Varying a nanobody against a Selenomonas phosphopantetheine-binding protein

The starting design was a nanobody modelled against a largely helical face of a phosphopantetheine-binding protein from an unclassified Selenomonas. All structures and binding outcomes here were computed, and none was tested by experiment.

Target sequence: MTKVERLNILAEAMDVGIDVLLDDTVLSSLDEWDSLAALSLMAVLNGKMNKKITPLEIKELNTVADALKLME

Starting nanobody: QVQLQESGGGLVQAGGSLRLSCAASGTIYSSYIMGWYRQAPGKERELVAGIVVSGFTHYADSVKGRFTISRDNAKNTVYLQMNSLKPEDTAVYYCAVIRPGTSASRLRPIYWGQGTQVTVSS

Predicted structure:
């Protein structure tokens, strides 16, 4: 997946515009990054990737760049 | 086509516990969320809890710490353990299969069960 495709997936899960998701943006600084966003992201990634991402890996994410790296 | 059948509802005193089960038939894609909604009289359905195939969970603030969602992937079954029940938890509880992340709606329920009544007396 391209970086833009990964950003779109994250933006959809959080229901935000892609323009607020800069690489150094701290996810927890955004009200839209909550357990519901994480649930949605996990569901999308389970379907799109042959990669099992654990709940711990999601909970440990800090920045948008960290989330994008998890989706590589 | 997915069919959902809830069980485990009933009447319970405040402070008590109930365990709901939802058996699914048919194919549930790994990208789908399984979850529970509830609808109290005169209110809209609200999400109570959701769980993905890998076990990550989400809870409504009103039930966090008291309710636990779990799933058995081999049986296509999801459970809701409800502890420390309050009269405010009285509702019809619906099992749902939910599509993630679309447009303005972060969750899109696509299959529903028939519902099971939970009544919590004071």
């Amino acid at each position: 997946m391209t970086k833009v495709e990964r950003l779109n997936i994250l933006a959809e899960a959080m229901d935000v515009g892609i323009d607020v998701l800069l690489d150094d943006t701290v996810l927890s600084s955004l009200d839209e990054w909550d357990s519901l966003a994480a649930l949605s992201l996990m569901a999308v990634l389970n379907g799109k990737m042959n990669k099992k991402i654990t709940p711990l890996e999601i909970k440990e994410l800090n920045t948008v760049a960290d989330a994008l790296k998890l989706m590589e | 086509q997915v069919q959902l059948q809830e069980s485990g509802g009933g009447l319970v005193q405040a402070g008590g516990s109930l365990r709901l089960s939802c058996a699914a038939s048919g194919t549930i894609y790994s990208s789908y969320i399984m979850g529970w909604y509830r609808q109290a009289p005169g209110k809209e359905r609200e999400l109570v809890a959701g769980i993905v195939v890998s076990g990550f969970t989400h809870y409504a603030d009103s039930v966090k710490g008291r309710f636990t969602i779990s799933r058995d992937n081999a049986k296509n079954t999801v459970y809701l353990q409800m502890n420390s029940l309050k009269p405010e938890d009285t509702a019809v509880y619906y099992c749902a299969v939910i599509r993630p992340g679309t447009s303005a709606s972060r969750l899109r329920p696509i299959y529903w069960g028939q519902g099971t009544q939970v009544t919590v007396s004071s």

Numbering runs sequentially along each chain, without an antibody scheme. In CDR2, Val52 and Phe56 lay against target Leu39 and Met42, while His58 hydrogen-bonded to target Ser35. In CDR1, Ile33 covered target Leu39 and Ala43, and Ser30 bonded to the backbone of target Asn46. CDR3 set Pro100 against target Ala43 and Val44, and Arg106 and Leu107 against target Leu36.

Ser30→Trp + Ser54→Gly was a predicted loss for binding. Ser30 had supplied a hydrogen bond, and Ser54 had skirted target Met42, Asn46, Ile53 and Pro55. The variant could not be placed reliably. A bulky indole or a looser CDR2 might have been responsible, but the effects could not be separated.

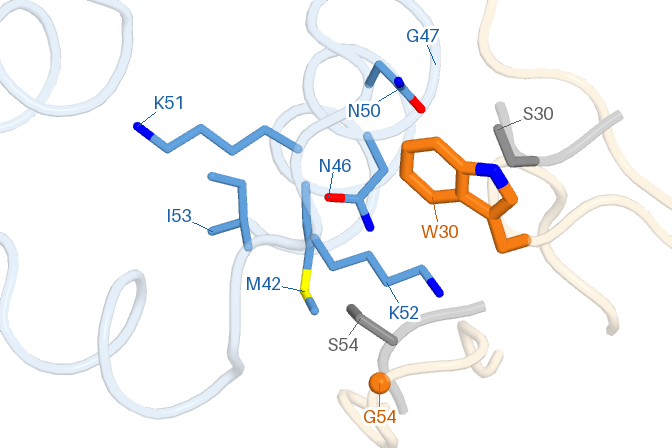
Ser30→Trp + Ser54→Gly, with old side chains gray, new ones orange and target residues, including Met42, Asn46 and Ile53, blue. Dashes in these pictures mark polar contacts in a single prediction; the description keeps to bonds found in a majority of the models.

The Phe56→Met change seemed to do nothing for predicted binding and was not kept. Methionine retained the ring's contacts with target Ala38, Leu39, Met42, Pro55 and Lys59 and added Ile58, suggesting that this mostly nonpolar patch accepted a flexible hydrophobic chain as readily as a ring.

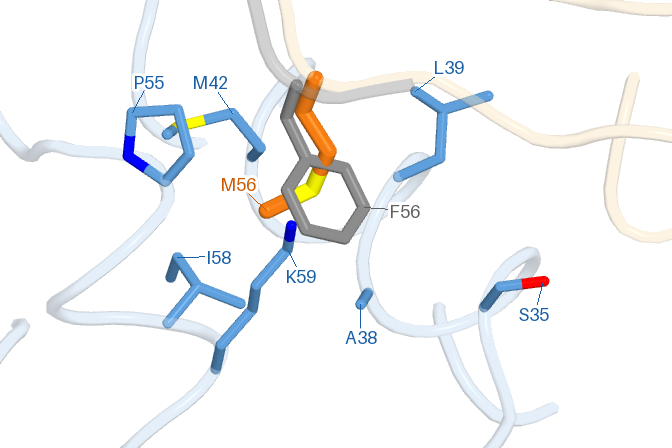
Phe56→Met among target Ala38, Leu39, Met42, Pro55, Ile58 and Lys59.

Against the starting design, Gly55→Arg + Arg106→Gln was predicted to bind far more weakly. Gly55 had grazed target Pro55, while Arg106 had touched target Asp15 and Leu36 and formed a salt bridge with Asp34. No dependable pose emerged. Crowding in CDR2 and loss of charge beside the acidic residues were both plausible causes.

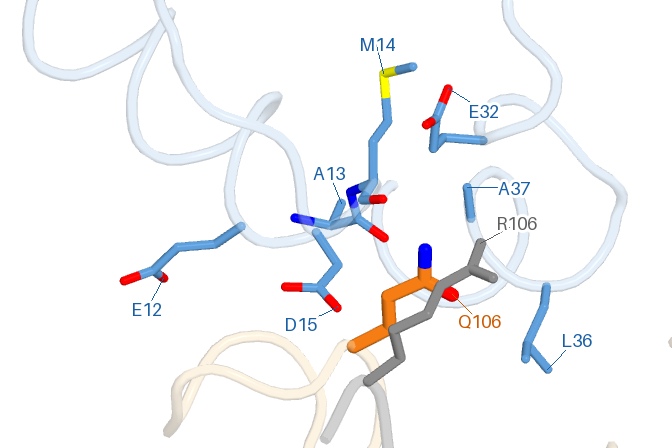
Arg106→Gln near target Met14, Asp15 and Leu36.

The Phe56→Ser + Thr57→Ile variant showed greatly reduced binding in the prediction. Its placement was uncertain. Phe56 had covered a broad nonpolar patch, whereas Thr57 had only brushed target Leu39, so exchanging the ring for a small polar group was the likelier cause, though it was not isolated.

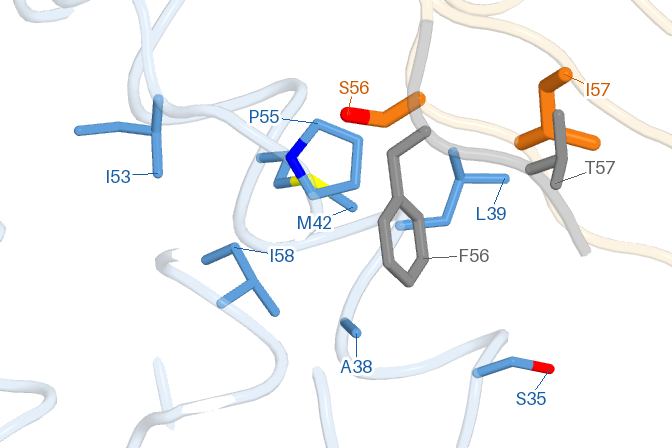
Phe56→Ser + Thr57→Ile beside target Ala38, Leu39, Met42 and Pro55.

For Ser54→Asn, the computed binding outlook was positive. Where serine had scarcely reached the surface, asparagine rested on target Met42 and hydrogen-bonded to Asn46 and the backbone of Ile53. The longer side chain, with an amide that both donates and accepts hydrogen bonds, apparently bridged the gap. This variant became the current lead.

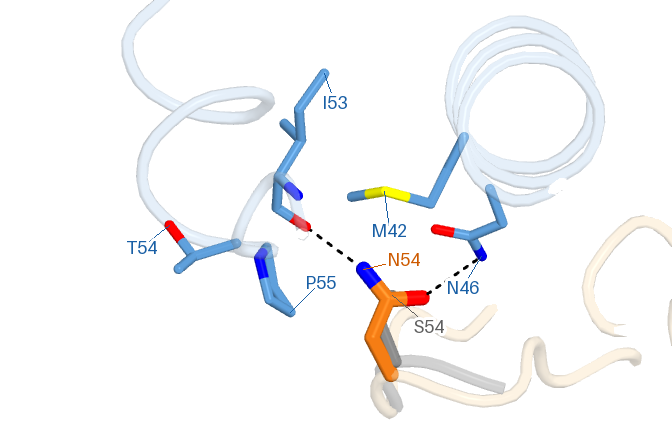
Ser54→Asn beside target Met42, Asn46 and Ile53.

Asn54→Asp + Leu107→Gly was a large predicted loss. It altered the amide that bonded to target Asn46 and Ile53 and removed a side chain covering target Leu36. With no trustworthy model of the complex, either change could have contributed.

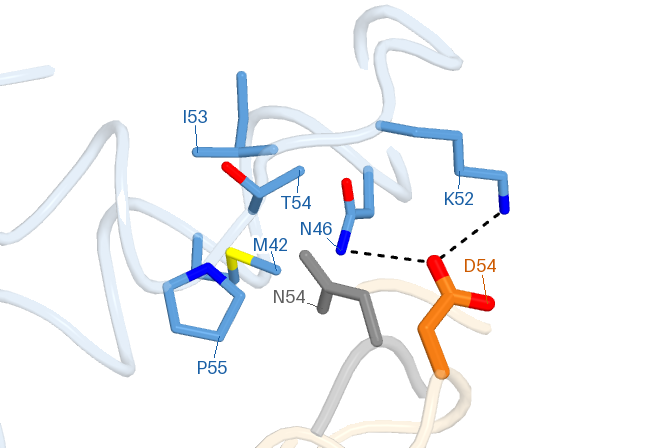
Asn54→Asp near target Met42, Asn46 and Ile53.

The Ile33→Leu + Ser103→Val changes seemed to hurt predicted binding badly. Ile33 had rested on target Leu39 and Ala43, while Ser103 had made only glancing contact with target Asp15. The variant found no convincing position. Leucine branches farther from the backbone than isoleucine and may have fitted the helix poorly, although valine could also have mattered.

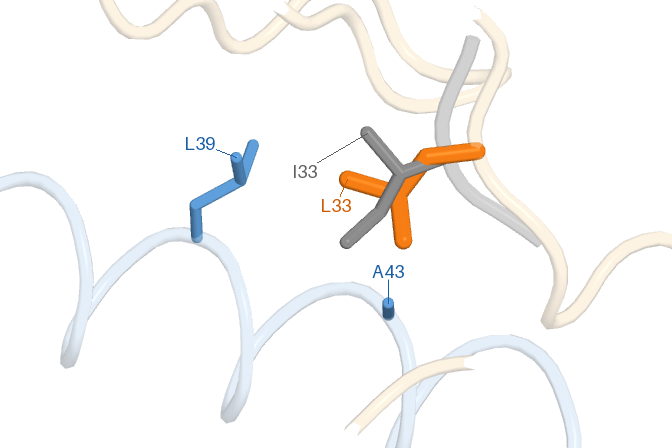
Ile33→Leu facing target Leu39 and Ala43.

Compared with the current lead, Arg106→Tyr was predicted to bind much more weakly. Arginine had lain against target Met14, Asp15 and Leu36 and paired with Asp34. Tyrosine held no consistent contact, and binder Asn54 also lost its bond to target Asn46. A rigid, neutral ring was apparently a poor substitute for a flexible, positive chain at this acidic edge.

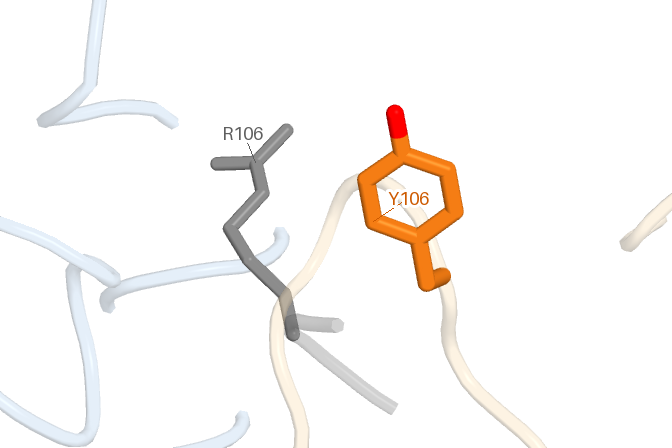
Arg106→Tyr, with the old binder laid onto the new pose and no target residue near enough to draw.

The Asn54→Asp variant showed reduced binding in the model. Aspartate kept the contact with target Met42 and the bond to Asn46 but lost the bond to the Ile53 backbone, probably because a carboxylate cannot donate to a carbonyl. The decline was smaller than when Leu107→Gly accompanied it, suggesting that binder Leu107 mattered too.

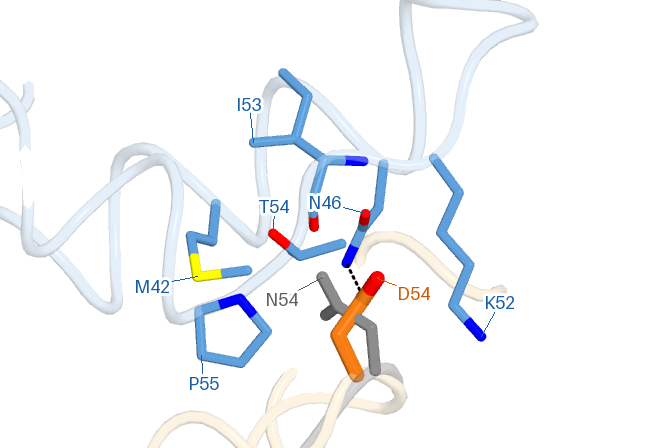
Asn54→Asp with target Met42, Asn46, Ile53 and Pro55.

For Gly50→Ile + Ile51→Ser, the predicted outlook was strongly negative. Both original residues had only just reached target Leu39, and the variant had no reliable placement, so contacts explained little. Added bulk at position 50 or lost hydrophobic support at 51 might have disturbed CDR2.

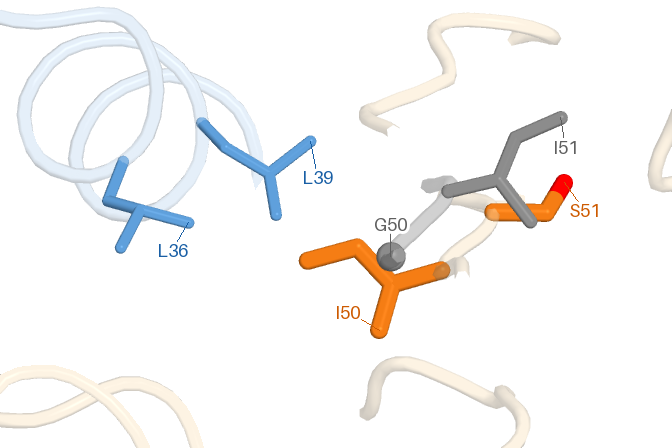
Gly50→Ile + Ile51→Ser near target Leu36 and Leu39.

Phe56→Tyr + Ser103→Pro was a predicted gain. Tyrosine kept phenylalanine's contacts and extended them to target Ser35 and Ile58. Proline lay against target Glu12, where serine had merely brushed Asp15, and the backbone of binder Ser30 gained a hydrogen bond to target Asn46. Wider coverage by the ring and a stiffer CDR3 may both have helped, but neither change was isolated. Both joined Asn54 in the current lead.

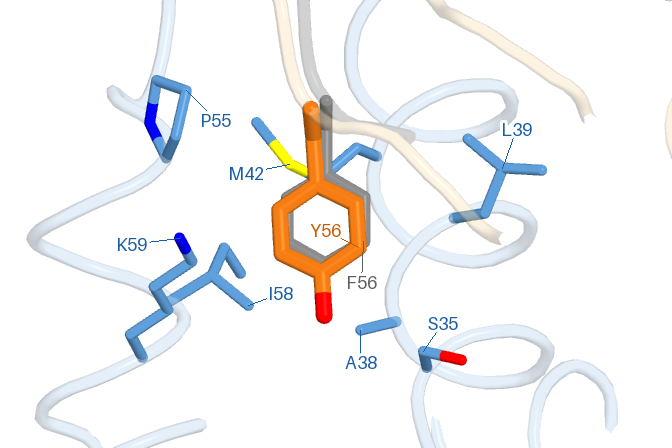
Phe56→Tyr among target Ser35, Leu39, Met42, Pro55 and Ile58.

The Val52→Trp change seemed to hurt modelled binding severely. Valine had fitted against target Leu39 and Ala43 in the middle of the interface. With tryptophan the pose became uncertain, presumably because there was no room for an indole.

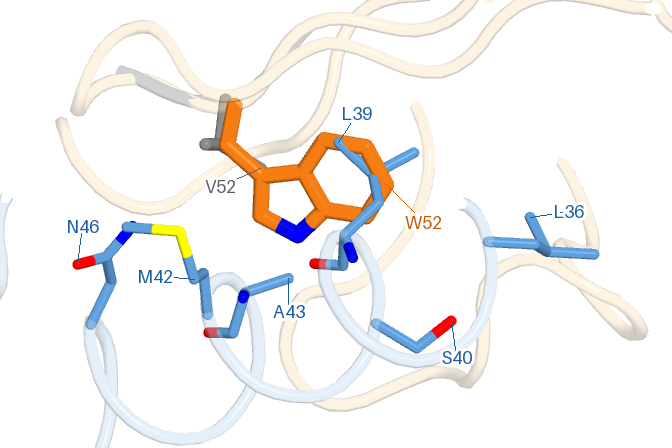
Val52→Trp, laid onto the earlier design's pose, near target Leu39, Met42 and Ala43.

Set against the current lead, Gly50→Ser was expected to bind far more weakly. Glycine had made only marginal contact with target Leu39, yet adding even a small side chain left no credible pose. The position seemed to need either the space or the backbone freedom that glycine provides.

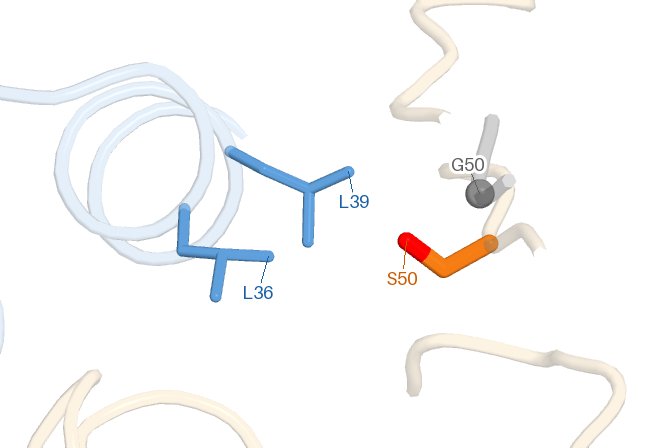
Gly50→Ser beside target Leu36 and Leu39.

The Gly50→Ile variant showed sharply reduced predicted binding. Once more the complex could not be placed with confidence, this time with Ile51 intact. Since polar and hydrophobic replacements both fared badly near target Leu39, the difficulty probably lay in having a side chain at all.

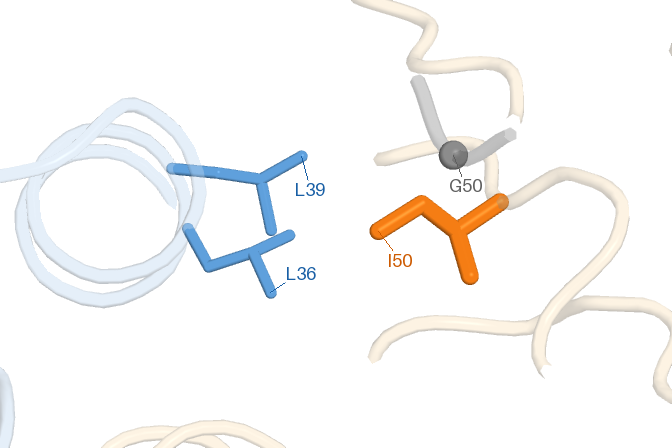
Gly50→Ile beside target Leu36 and Leu39.

For Ala104→Leu, the computed outlook was strongly negative. Alanine had grazed target Asp15, and leucine made no lasting contact. Elsewhere, binder Ser30 lost its backbone bond to target Asn46, and binder Tyr56 lost target Ser35 and Ile58, although binder Val53 and Arg106 gained contacts with target Asn46 and Met14, respectively. The larger residue may have shifted the whole nanobody.

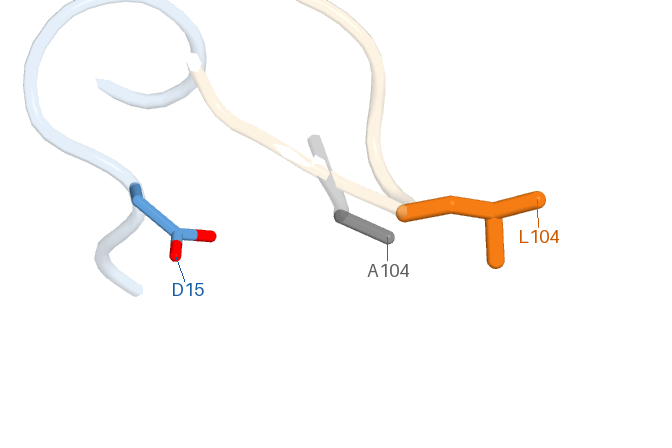
Ala104→Leu near target Asp15.

Ile33→Leu + Tyr56→Phe was a large predicted loss. The changes affected two residues that shared target Leu39, and no secure pose remained. Phenylalanine had been accommodated in earlier leads, whereas both variants carrying Leu33 fared badly. Suspicion therefore fell on leucine, though it was never tried alone.

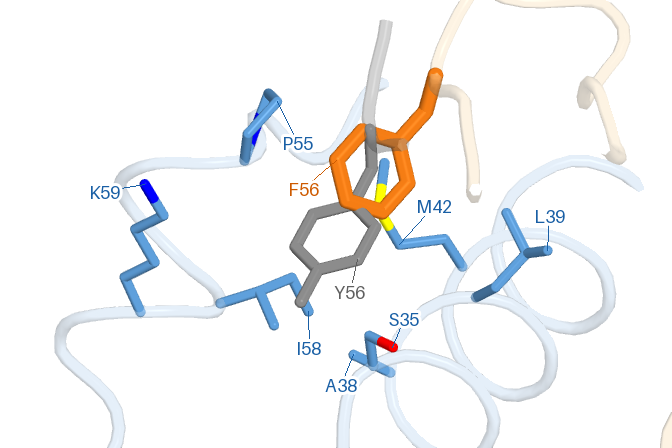
Tyr56→Phe among target Ser35, Leu39, Met42 and Ile58.

Relative to the current lead, Asn54→Ser + Arg106→Met was predicted to bind much more weakly. Serine gave up the bonds to target Asn46 and Ile53, methionine failed to keep arginine's contacts with target Ala13 and Leu36, and the backbone of binder Ser30 lost its bond to target Asn46. Both changes probably contributed. Arg106 showed no salt bridge in this lead, so any advantage it held may have come from reach and general charge attraction.

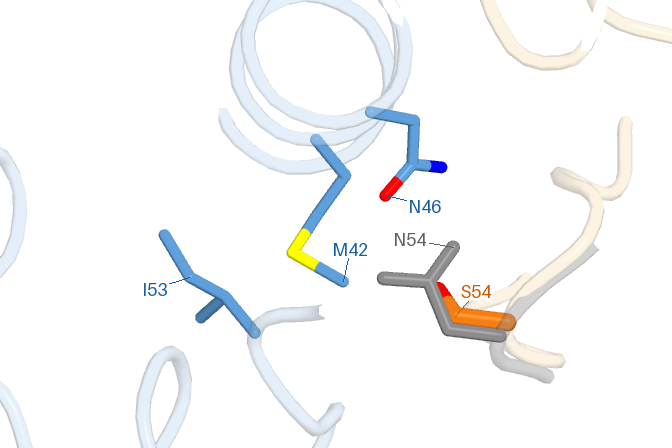
Asn54→Ser beside target Met42, Asn46 and Ile53.

The best design overall carried Ser54→Asn + Phe56→Tyr + Ser103→Pro. Its predicted binding was far better than that of the starting design, and its interface was modelled with moderate confidence.

Final nanobody: QVQLQESGGGLVQAGGSLRLSCAASGTIYSSYIMGWYRQAPGKERELVAGIVVNGYTHYADSVKGRFTISRDNAKNTVYLQMNSLKPEDTAVYYCAVIRPGTPASRLRPIYWGQGTQVTVSS

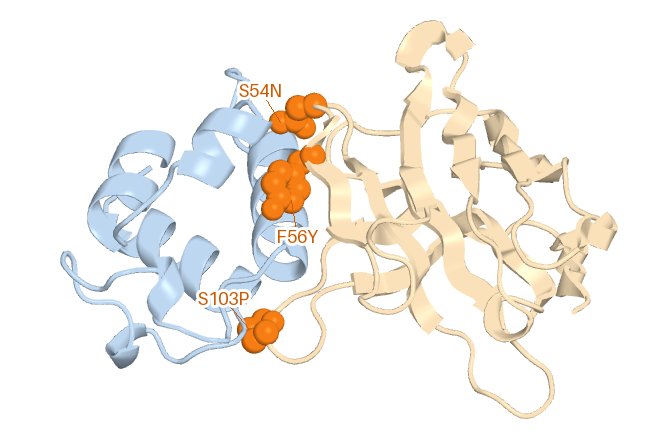
The final complex, with the target pale blue, the binder pale orange and the changed side chains Asn54, Tyr56 and Pro103 as orange spheres.

The predictions favored a close, mostly nonpolar fit over target Leu36, Leu39, Met42 and Ala43. On the binder, this meant compact branched side chains at Ile33 and Val52, glycine at 50, probably leucine at 107, and a large, mainly hydrophobic residue at 56, where tyrosine did best in company with Pro103. Around that core they favored an amide at 54, bonding to target Asn46 and the Ile53 backbone, and arginine at 106 by the target's acidic edge. Binder Ser30, His58 and Pro100 also carried contacts but were never varied alone. The predictions disfavored a side chain at 50, bulk at 52 or 104, a carboxylate at 54 and neutral replacements at 106, along with, less certainly, leucine at 33 and serine at 56.